Scientist: The starting design is a 69-residue minibinder against large ribosomal subunit protein bL32 from Nocardiaceae.

The target sequence is: MSVCMETTSVPRWDEERTVADGGRTVTVLSFGDAATDHARRLVTSFEGRRVSWLRAPATWGDAAAEVLQRQLSAACVGWRLVLVGDEAAVLAARAVAVAAGALDDEILPEVLTTDTRTVYCAHCRHTHDATAAIGQASTCPACSAELVVYHHVSRHHGAYLGYQLDAEES

The starting binder is: MPTLEEIGEEMAELLKENEGDVPLQEFHRRIRARVAEAGFDPAKVKRVVAIQEEGDDTYTRVEIELADN

This is the structural model for those sequences.
């Protein structure tokens, strides 16, 4: 099965975002030491604004989620969120912000690596990291289902959808 | 029934009355409620732009955009 890129909700990480327009305060949340140099450049680019830079571990976890939820709860209009790191962490953090009511234009995802993807297995409902490209086959490590990584990111799961190769017959 | 432009004007006045100190989650809640009263799906609120004049904390316009589908 092939998936047409122009008909899906796959994020285009190389597209310019306008999060800086209309925003007066910015929280930059960077994931891991590998994100530090890029985050620093972003923080510097926002120097004329009130910028907070928070550093989190490279992998997404409950502690980072709790910090982000507190930021969301304390934010006022004009607040913008910049997420810097590996795609899996950035998408998970974005899912938290969206669940709290944040709009896409209030979030600037700055994905630095995309070699590993978070995939939601539609068969067993577990989420796992995979190295398969979009449209390629990958084996779910939890249930052994053979999946195709679909051109669709679930906002709720913060993950790409993985469907079984033979599931389309019904 | 209010238009999206009228809702935006209402939200801009709210920002002006509070010198921009409106909690973000409350701002989103109000917009979604008013969008629903106008007959639109509040889950389709895609973009809200608060446009600020030079001279700090003075918002002159709020633009609301709904998703295509």
């Amino acid at each position: 099965m092939s998936v047409c890129m122009e008909t899906t909700s796959v994020p285009r990480w190389d597209e310019e975002r306008t999060v800086a327009d209309g925003g007066r305060t910015v929280t930059v949340l960077s994931f891991g030491d590998a994100a530090t140099d890029h985050a620093r450049r972003l923080v510097t680019s926002f120097e004329g604004r009130r910028v907070s830079w928070l550093r989190a571990p490279a992998t997404w976890g409950d502690a980072a989620a709790e910090v982000l939820q507190r930021q969301l709860s304390a934010a006022c209009v004009g607040w913008r969120l910049v997420l810097v790191g590996d795609e899996a962490a950035v998408l998970a953090a974005r899912a938290v912000a969206v669940a709290a009511g944040a709009l896409d234009d209030e979030i600037l995802p700055e994905v630095l690596t995309t070699d590993t993807r978070t995939v939601y297995c539609a068969h067993c409902r577990h989420t796992h990291d995979a190295t398969a490209a979009i449209g390629q086959a990958s084996t779910c490590p939890a249930c052994s289902a053979e999946l195709v990584v679909y051109h669709h990111v679930s906002r709720h799961h913060g993950a790409y959808l993985g469907y079984q190769l033979d599931a389309e017959e019904s | 029934m209010p238009t999206l432009e009228e809702i935006g004007e209402e939200m801009a006045e709210l920002l002006k009355e509070n010198e921009g100190d409106v909690p973000l989650q409350e701002f989103h809640r109000r917009i979604r409620a008013r969008v629903a009263e106008a007959g639109f799906d509040p889950a389709k609120v895609k973009r809200v732009v608060a446009i600020q004049e030079e001279g700090d904390d003075t918002y002159t316009r709020v633009e609301i955009e709904l998703a295509d589908n």

How does it sit on the target?

Colleague: Every structure and outcome here is computed, not measured. The binder's second helix lies against two target loops, A75 to G78 and G101 to L103. Binder V22 and L24 make backbone hydrogen bonds with target V77 and A75, respectively, and L24 also rests against target C76, V77, W79 and E106. Binder L15, V22 and F27 gather around target V77.

Binder Q25 hydrogen-bonds to the target backbone at A100, and H28 and R32 do so at G101, with H28 also bonding to target E106. From the binder's first strand, V48 touches target L103 and R47 forms a salt bridge with target D105.

Scientist: Take the binder swap L24→F. It would impair recognition of the target. True?

Colleague: Not true; predicted recognition stays steady. Phenylalanine keeps the backbone bond to target A75 and the contact with W79, while trading C76, V77 and E106 for L72 and A102. The site seems to have room for a larger nonpolar group. The starting design remains the parent, the design each mutant is built on and compared with.

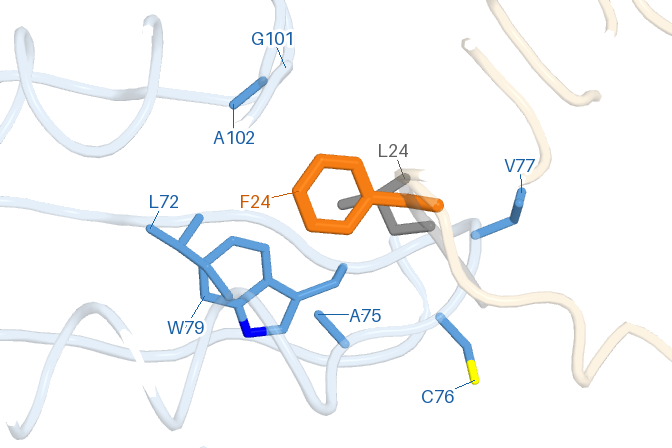
L24→F, with the old side chain in gray, the new one in orange, and target L72, A75, W79 and A102 among the blue residues. Throughout, dashed lines are the polar contacts of just the one model drawn; the text follows the consensus of the predictions, so the two can differ.

Scientist: What does Y59→G do to the strength of the complex?

Colleague: Nothing notable is predicted. This loop tyrosine only grazes target R24, V77 and G78, and glycine makes no lasting contact, so there is probably little to lose in this parent.

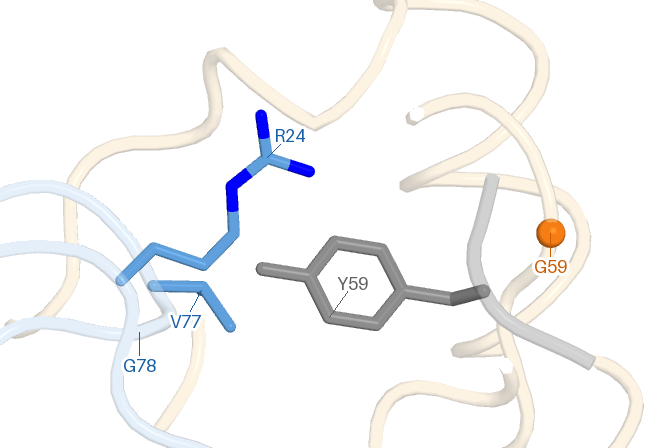
Y59→G near target R24, V77 and G78.

Scientist: E63→I: good idea or bad idea for binding?

Colleague: Neither, really. Modelled binding holds steady. Position 63 is on the binder's second strand, where neither side chain engages the target. Glutamate stays.

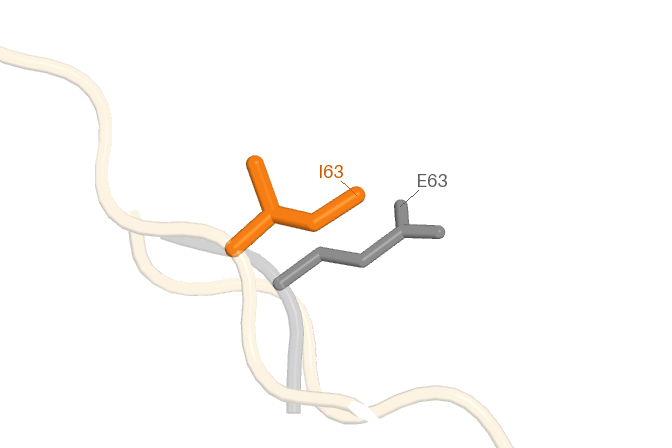
E63→I, with no target residue close enough to show.

Scientist: Tell me whether Q25→L binds the target better or worse than the parent.

Colleague: Better, by prediction. This second-helix position gives up its hydrogen bond to the backbone of target A100 and instead nestles against L72, A100 and G101. Covering that nonpolar patch plausibly outweighs a bond for which water competes. Although binder L24 loses touch with target V77, this mutant becomes the parent.

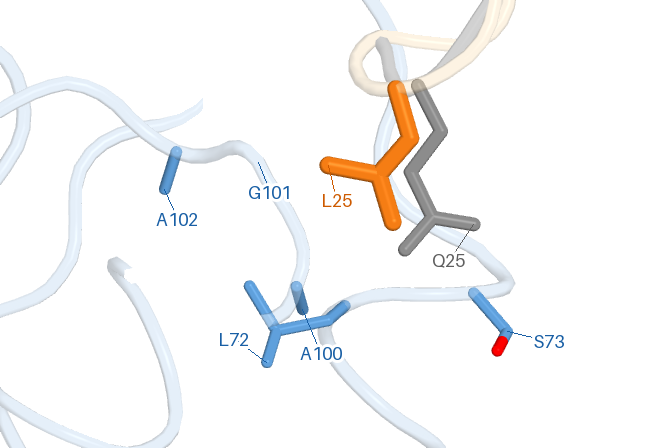
Q25→L beside target L72, A100 and G101.

Scientist: L15→E would impair recognition of the target. True?

Colleague: True, recognition is expected to suffer. Like leucine, glutamate reaches target V77 from the first helix, and binder Y59 even picks up contacts with target G22, V77 and G78. The likely cost is putting a charge against a greasy valine, where it has no partner.

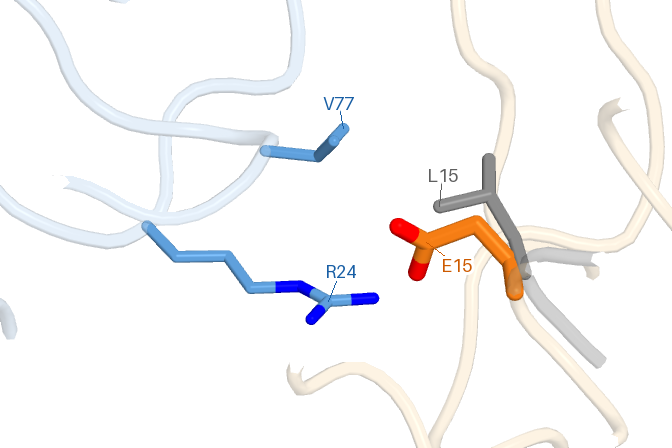
L15→E with target R24 and V77.

Scientist: What does L24→K do to the strength of the complex?

Colleague: It weakens the modelled complex greatly. Lysine retains leucine's contacts and adds a salt bridge to target E106, but it also approaches the positive target R80. Binder L25 slips off target L72 and A100, and binder R32 loses its bond to target G101. The salt bridge apparently cannot pay for a charge in this largely nonpolar spot.

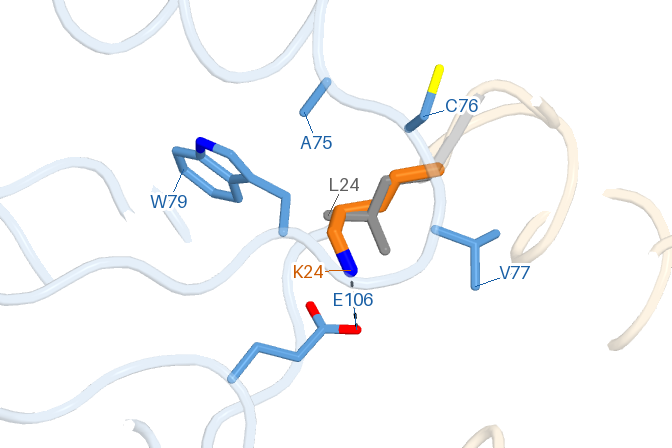
L24→K among target A75, C76, W79 and E106.

Scientist: And L24→R: good idea or bad idea for binding?

Colleague: Bad idea; predicted binding drops sharply. This mutant cannot be placed reliably on the target, so there are no new contacts to compare with leucine's. By analogy with lysine, positive charge may be the trouble.

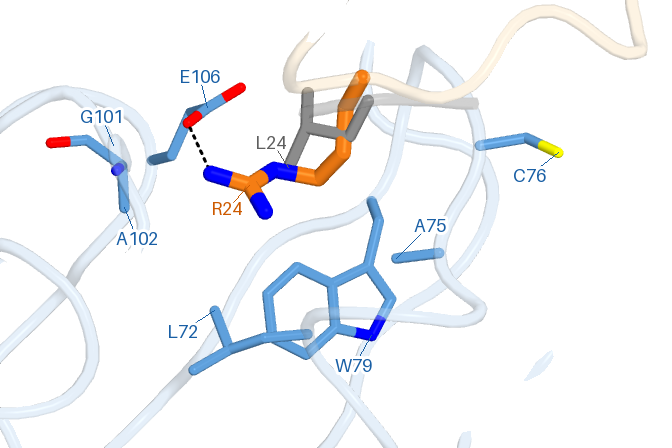
L24→R with target A75, C76, W79 and E106.

Scientist: Does H28→K leave binding better or worse than the parent's?

Colleague: Worse, in the prediction. Lysine still bonds to the backbone of target G101, touches L103, and meets E106 through a salt bridge. But histidine's contact with target A102 goes, as do those of binder L25 with target A100 and binder R32 with target G101. The compact ring may fit this loop better than a long, flexible chain.

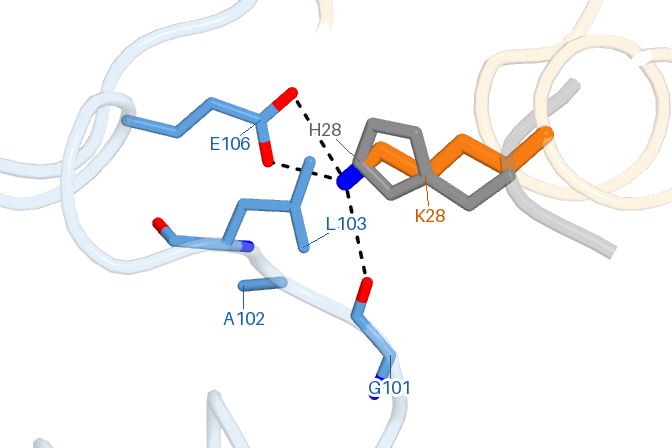
H28→K beside target G101, A102, L103 and E106.

Scientist: V49→E would impair recognition of the target. True?

Colleague: Not true; recognition is predicted to improve. Neither residue at this first-strand position has a lasting contact with the target. Elsewhere, binder Y59 settles against target V77 and bonds to its backbone, while binder R47 loses its salt bridge to target D105. These shifts don't clearly explain the gain. The mutant becomes the parent, carrying both L25 and E49.

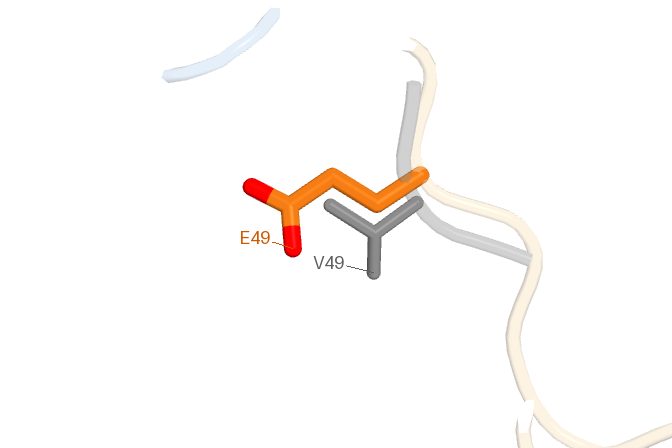
V49→E, with no target residue near enough to draw.

Scientist: What does D21→R do to the strength of the complex?

Colleague: Its computed strength hardly changes. Either residue in this binder loop just brushes target C76, which may be why reversing the charge matters so little. Binder Y59 eases off target V77, and the swap is not kept.

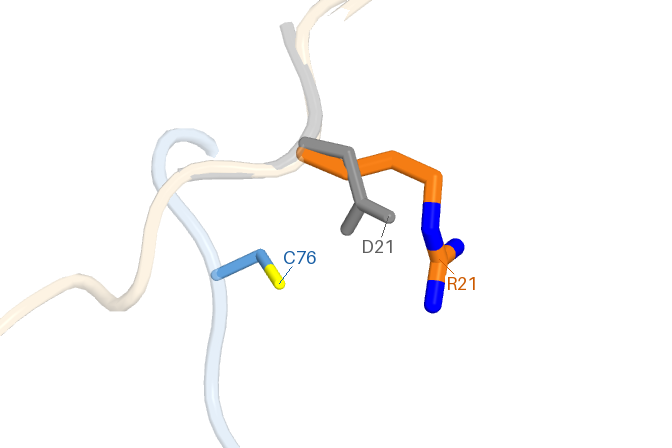
D21→R near target C76.

Scientist: Is P23→N a good or a bad idea for binding?

Colleague: Neither; expected binding stays level. The loop proline skims target A75, C76 and V77, whereas asparagine hydrogen-bonds to the backbone of S73 and A75. Those bonds may merely replace ones to water, or be offset by binder Y59 losing its bond to target V77. Proline stays.

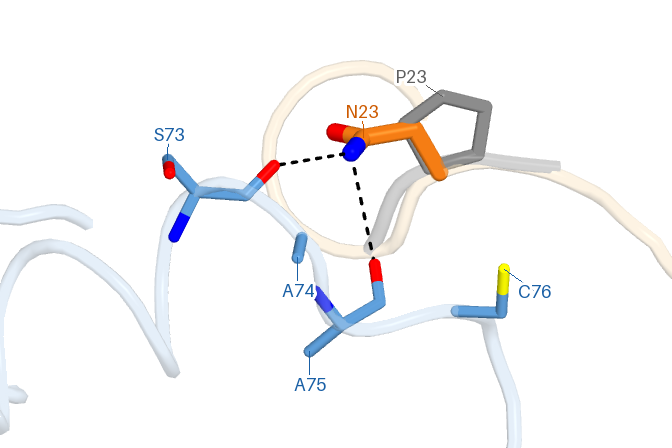
P23→N alongside target S73, A74, A75 and C76.

Scientist: Tell me whether going back with L25→Q leaves binding better or worse than the parent's.

Colleague: Worse, as modelled. Leucine lies snugly against target L72, A100 and G101, while glutamine makes only glancing contact with L72, S73 and A100. Contacts gained by binder L24 and R32 don't make up for it. This supports a preference for nonpolar packing here, with or without E49.

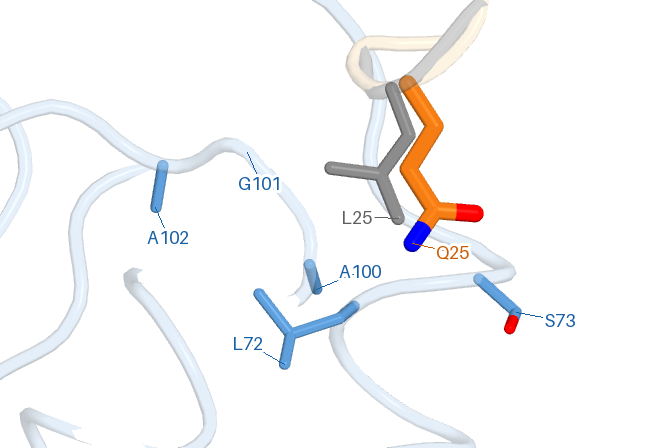
L25→Q with target L72, S73, A100 and G101.

Scientist: L25→I would impair recognition of the target. True?

Colleague: Not true; predicted recognition is about the same. Isoleucine covers target A100 and G101, though it misses L72, and binder Y59 loses its bond to target V77. A nonpolar side chain of this size seems to be enough. The parent keeps leucine.

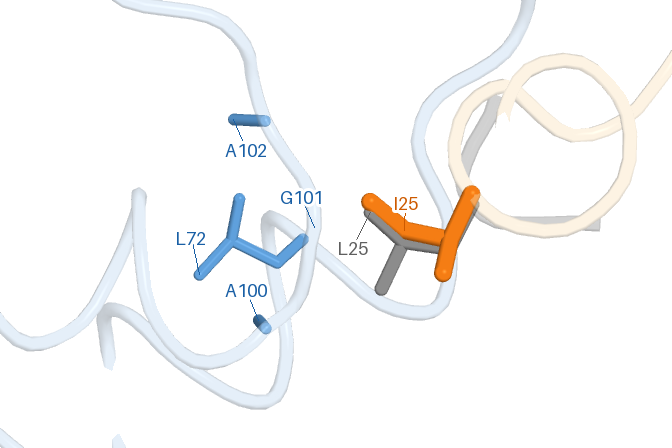
L25→I beside target L72, A100, G101 and A102.

Scientist: What does F27→L do to the strength of the complex?

Colleague: It is predicted to weaken it. Both residues meet target V77 from the second helix, but in the mutant binder L24 also touches that valine, and binder H28 loses target A102. Perhaps the larger ring fills the space better and helps hold the helix in position.

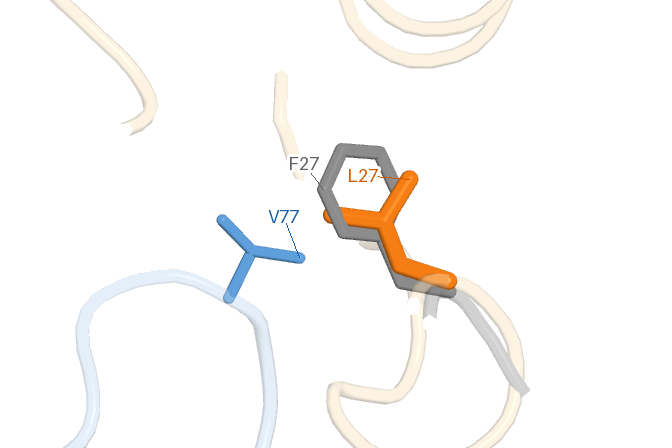
F27→L next to target V77.

Scientist: L24→Y: good idea or bad idea for binding?

Colleague: Bad idea; computed binding drops. Tyrosine keeps leucine's contacts, reaches target A102, and hydrogen-bonds to E106 and the backbone of L103. Meanwhile binder H28 loses its bond to target G101 and its contact with A102. Since phenylalanine is tolerated, albeit in the starting design, I suspect the hydroxyl, whose new bonds may come at the histidine's expense.

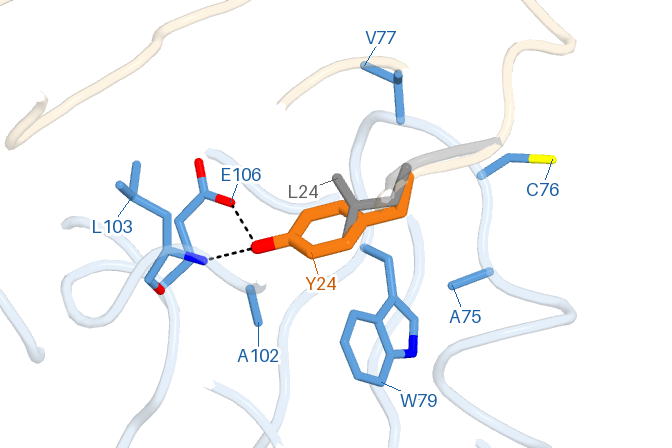
L24→Y among target A75, W79, A102, L103 and E106.

Scientist: Does R32→M bind better or worse than the parent?

Colleague: Worse, by prediction. Arginine reaches from the second helix to donate a hydrogen bond to the backbone of target G101. Methionine's side chain has no donor and only skims target L103, so the missing bond is the likely cause.

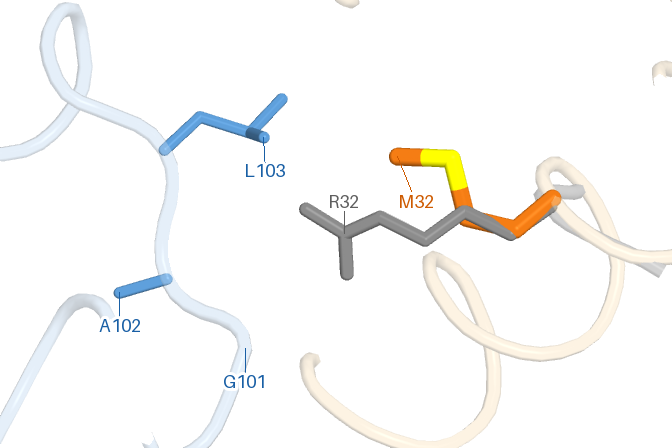
R32→M near target G101, A102 and L103.

Scientist: V48→F would impair recognition of the target. True?

Colleague: True, and the predicted loss is large. Valine touches target L103; phenylalanine touches both L103 and V77, while binder Y59 loses its bond to the V77 backbone. That bond also disappears in mutants that hold steady, so it is unlikely to be the whole reason. The bulky ring may crowd the interface or the binder's own core.

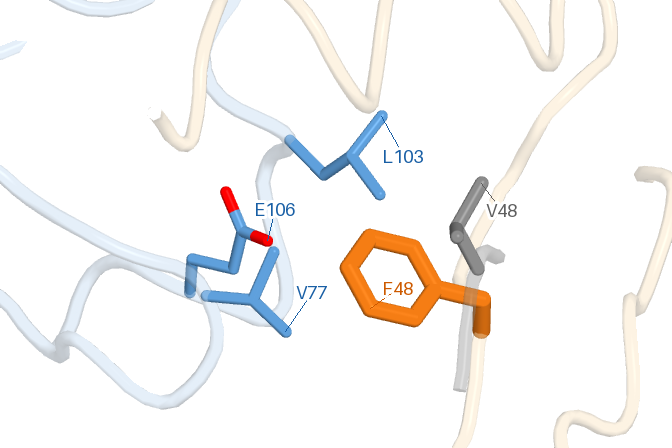
V48→F with target V77, L103 and E106.

Scientist: What does H28→K do to the strength of the complex now that the parent has E49?

Colleague: It again weakens the modelled complex. Lysine keeps target L103 and forms the salt bridge to E106, but lacks histidine's bond to G101 and contact with A102. Binder L24, L25 and R32 also lose their holds on target E106, A100 and G101, respectively. Histidine seems to help seat its neighbors in both parents.

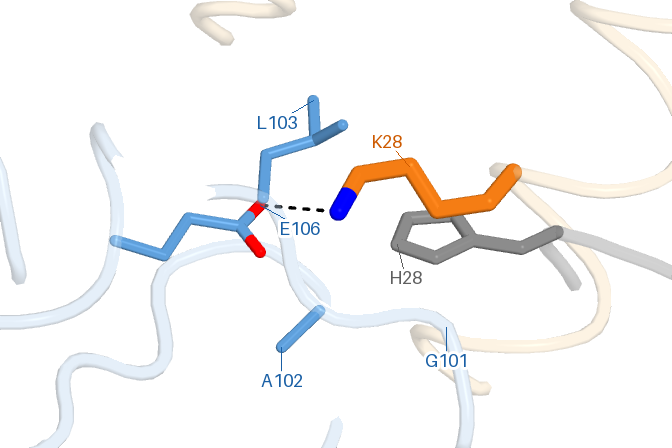
H28→K with target G101, A102, L103 and E106.

Scientist: L25→P: good idea or bad idea for binding?

Colleague: Bad idea; expected affinity falls steeply. Leucine's close fit gives way to faint contact with target L72, A75 and A100, and binder R32 loses its bond to target G101. Proline is nonpolar but short, and its ring constrains the backbone, so it may both leave the patch uncovered and shift the helix.

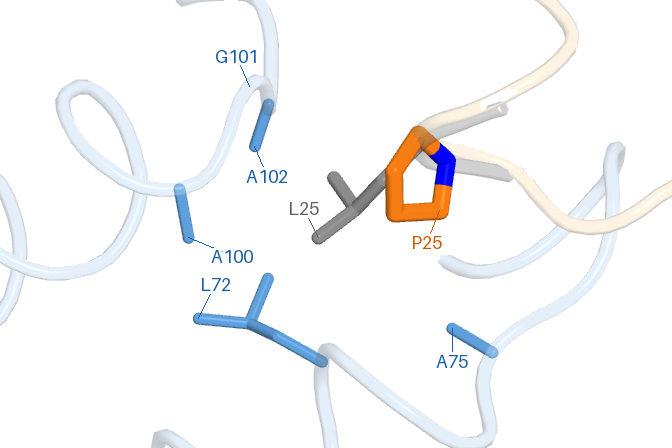
L25→P beside target L72, A75, A100 and G101.

Scientist: Which design comes out best overall?

Colleague: The one carrying Q25→L and V49→E. It is predicted to bind far better than the start, with a confidently modelled interface in which binder Q52 and Y59 also hydrogen-bond to target R24.

Its sequence is: MPTLEEIGEEMAELLKENEGDVPLLEFHRRIRARVAEAGFDPAKVKRVEAIQEEGDDTYTRVEIELADN

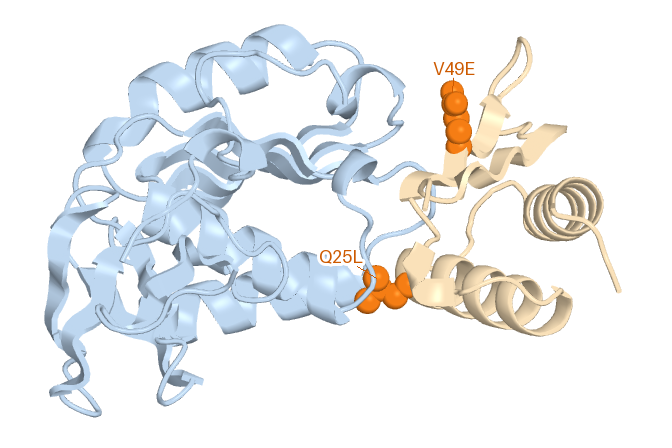
The whole final complex, with the target in pale blue, the binder in pale orange, and the side chains from Q25→L and V49→E as orange spheres.

Scientist: So what does this target want from a binder?

Colleague: The predictions favor well-fitted nonpolar side chains on its two loops, together with hydrogen bonds to their backbone. Binder positions 22 and 24 supply backbone bonds to target V77 and A75. Position 24 suits leucine or phenylalanine against target W79, and position 25 suits leucine or isoleucine over target A100 and G101. Around target V77, they favor binder L15 and the full ring of F27, and against target L103, the small V48.

For polar contacts, they favor binder H28, which links target G101 and E106, and binder R32 as a donor to G101. Glutamate is preferred to valine at binder position 49, for unclear reasons, while the swaps at 21, 23, 59 and 63 make little predicted difference.

The things to avoid in the binder are positive charge or tyrosine at 24, glutamine or proline at 25, glutamate at 15, leucine at 27, lysine at 28, methionine at 32 and a bulky ring at 48. In these predictions, an added salt bridge or hydrogen bond does not make up for disturbing the fit around it.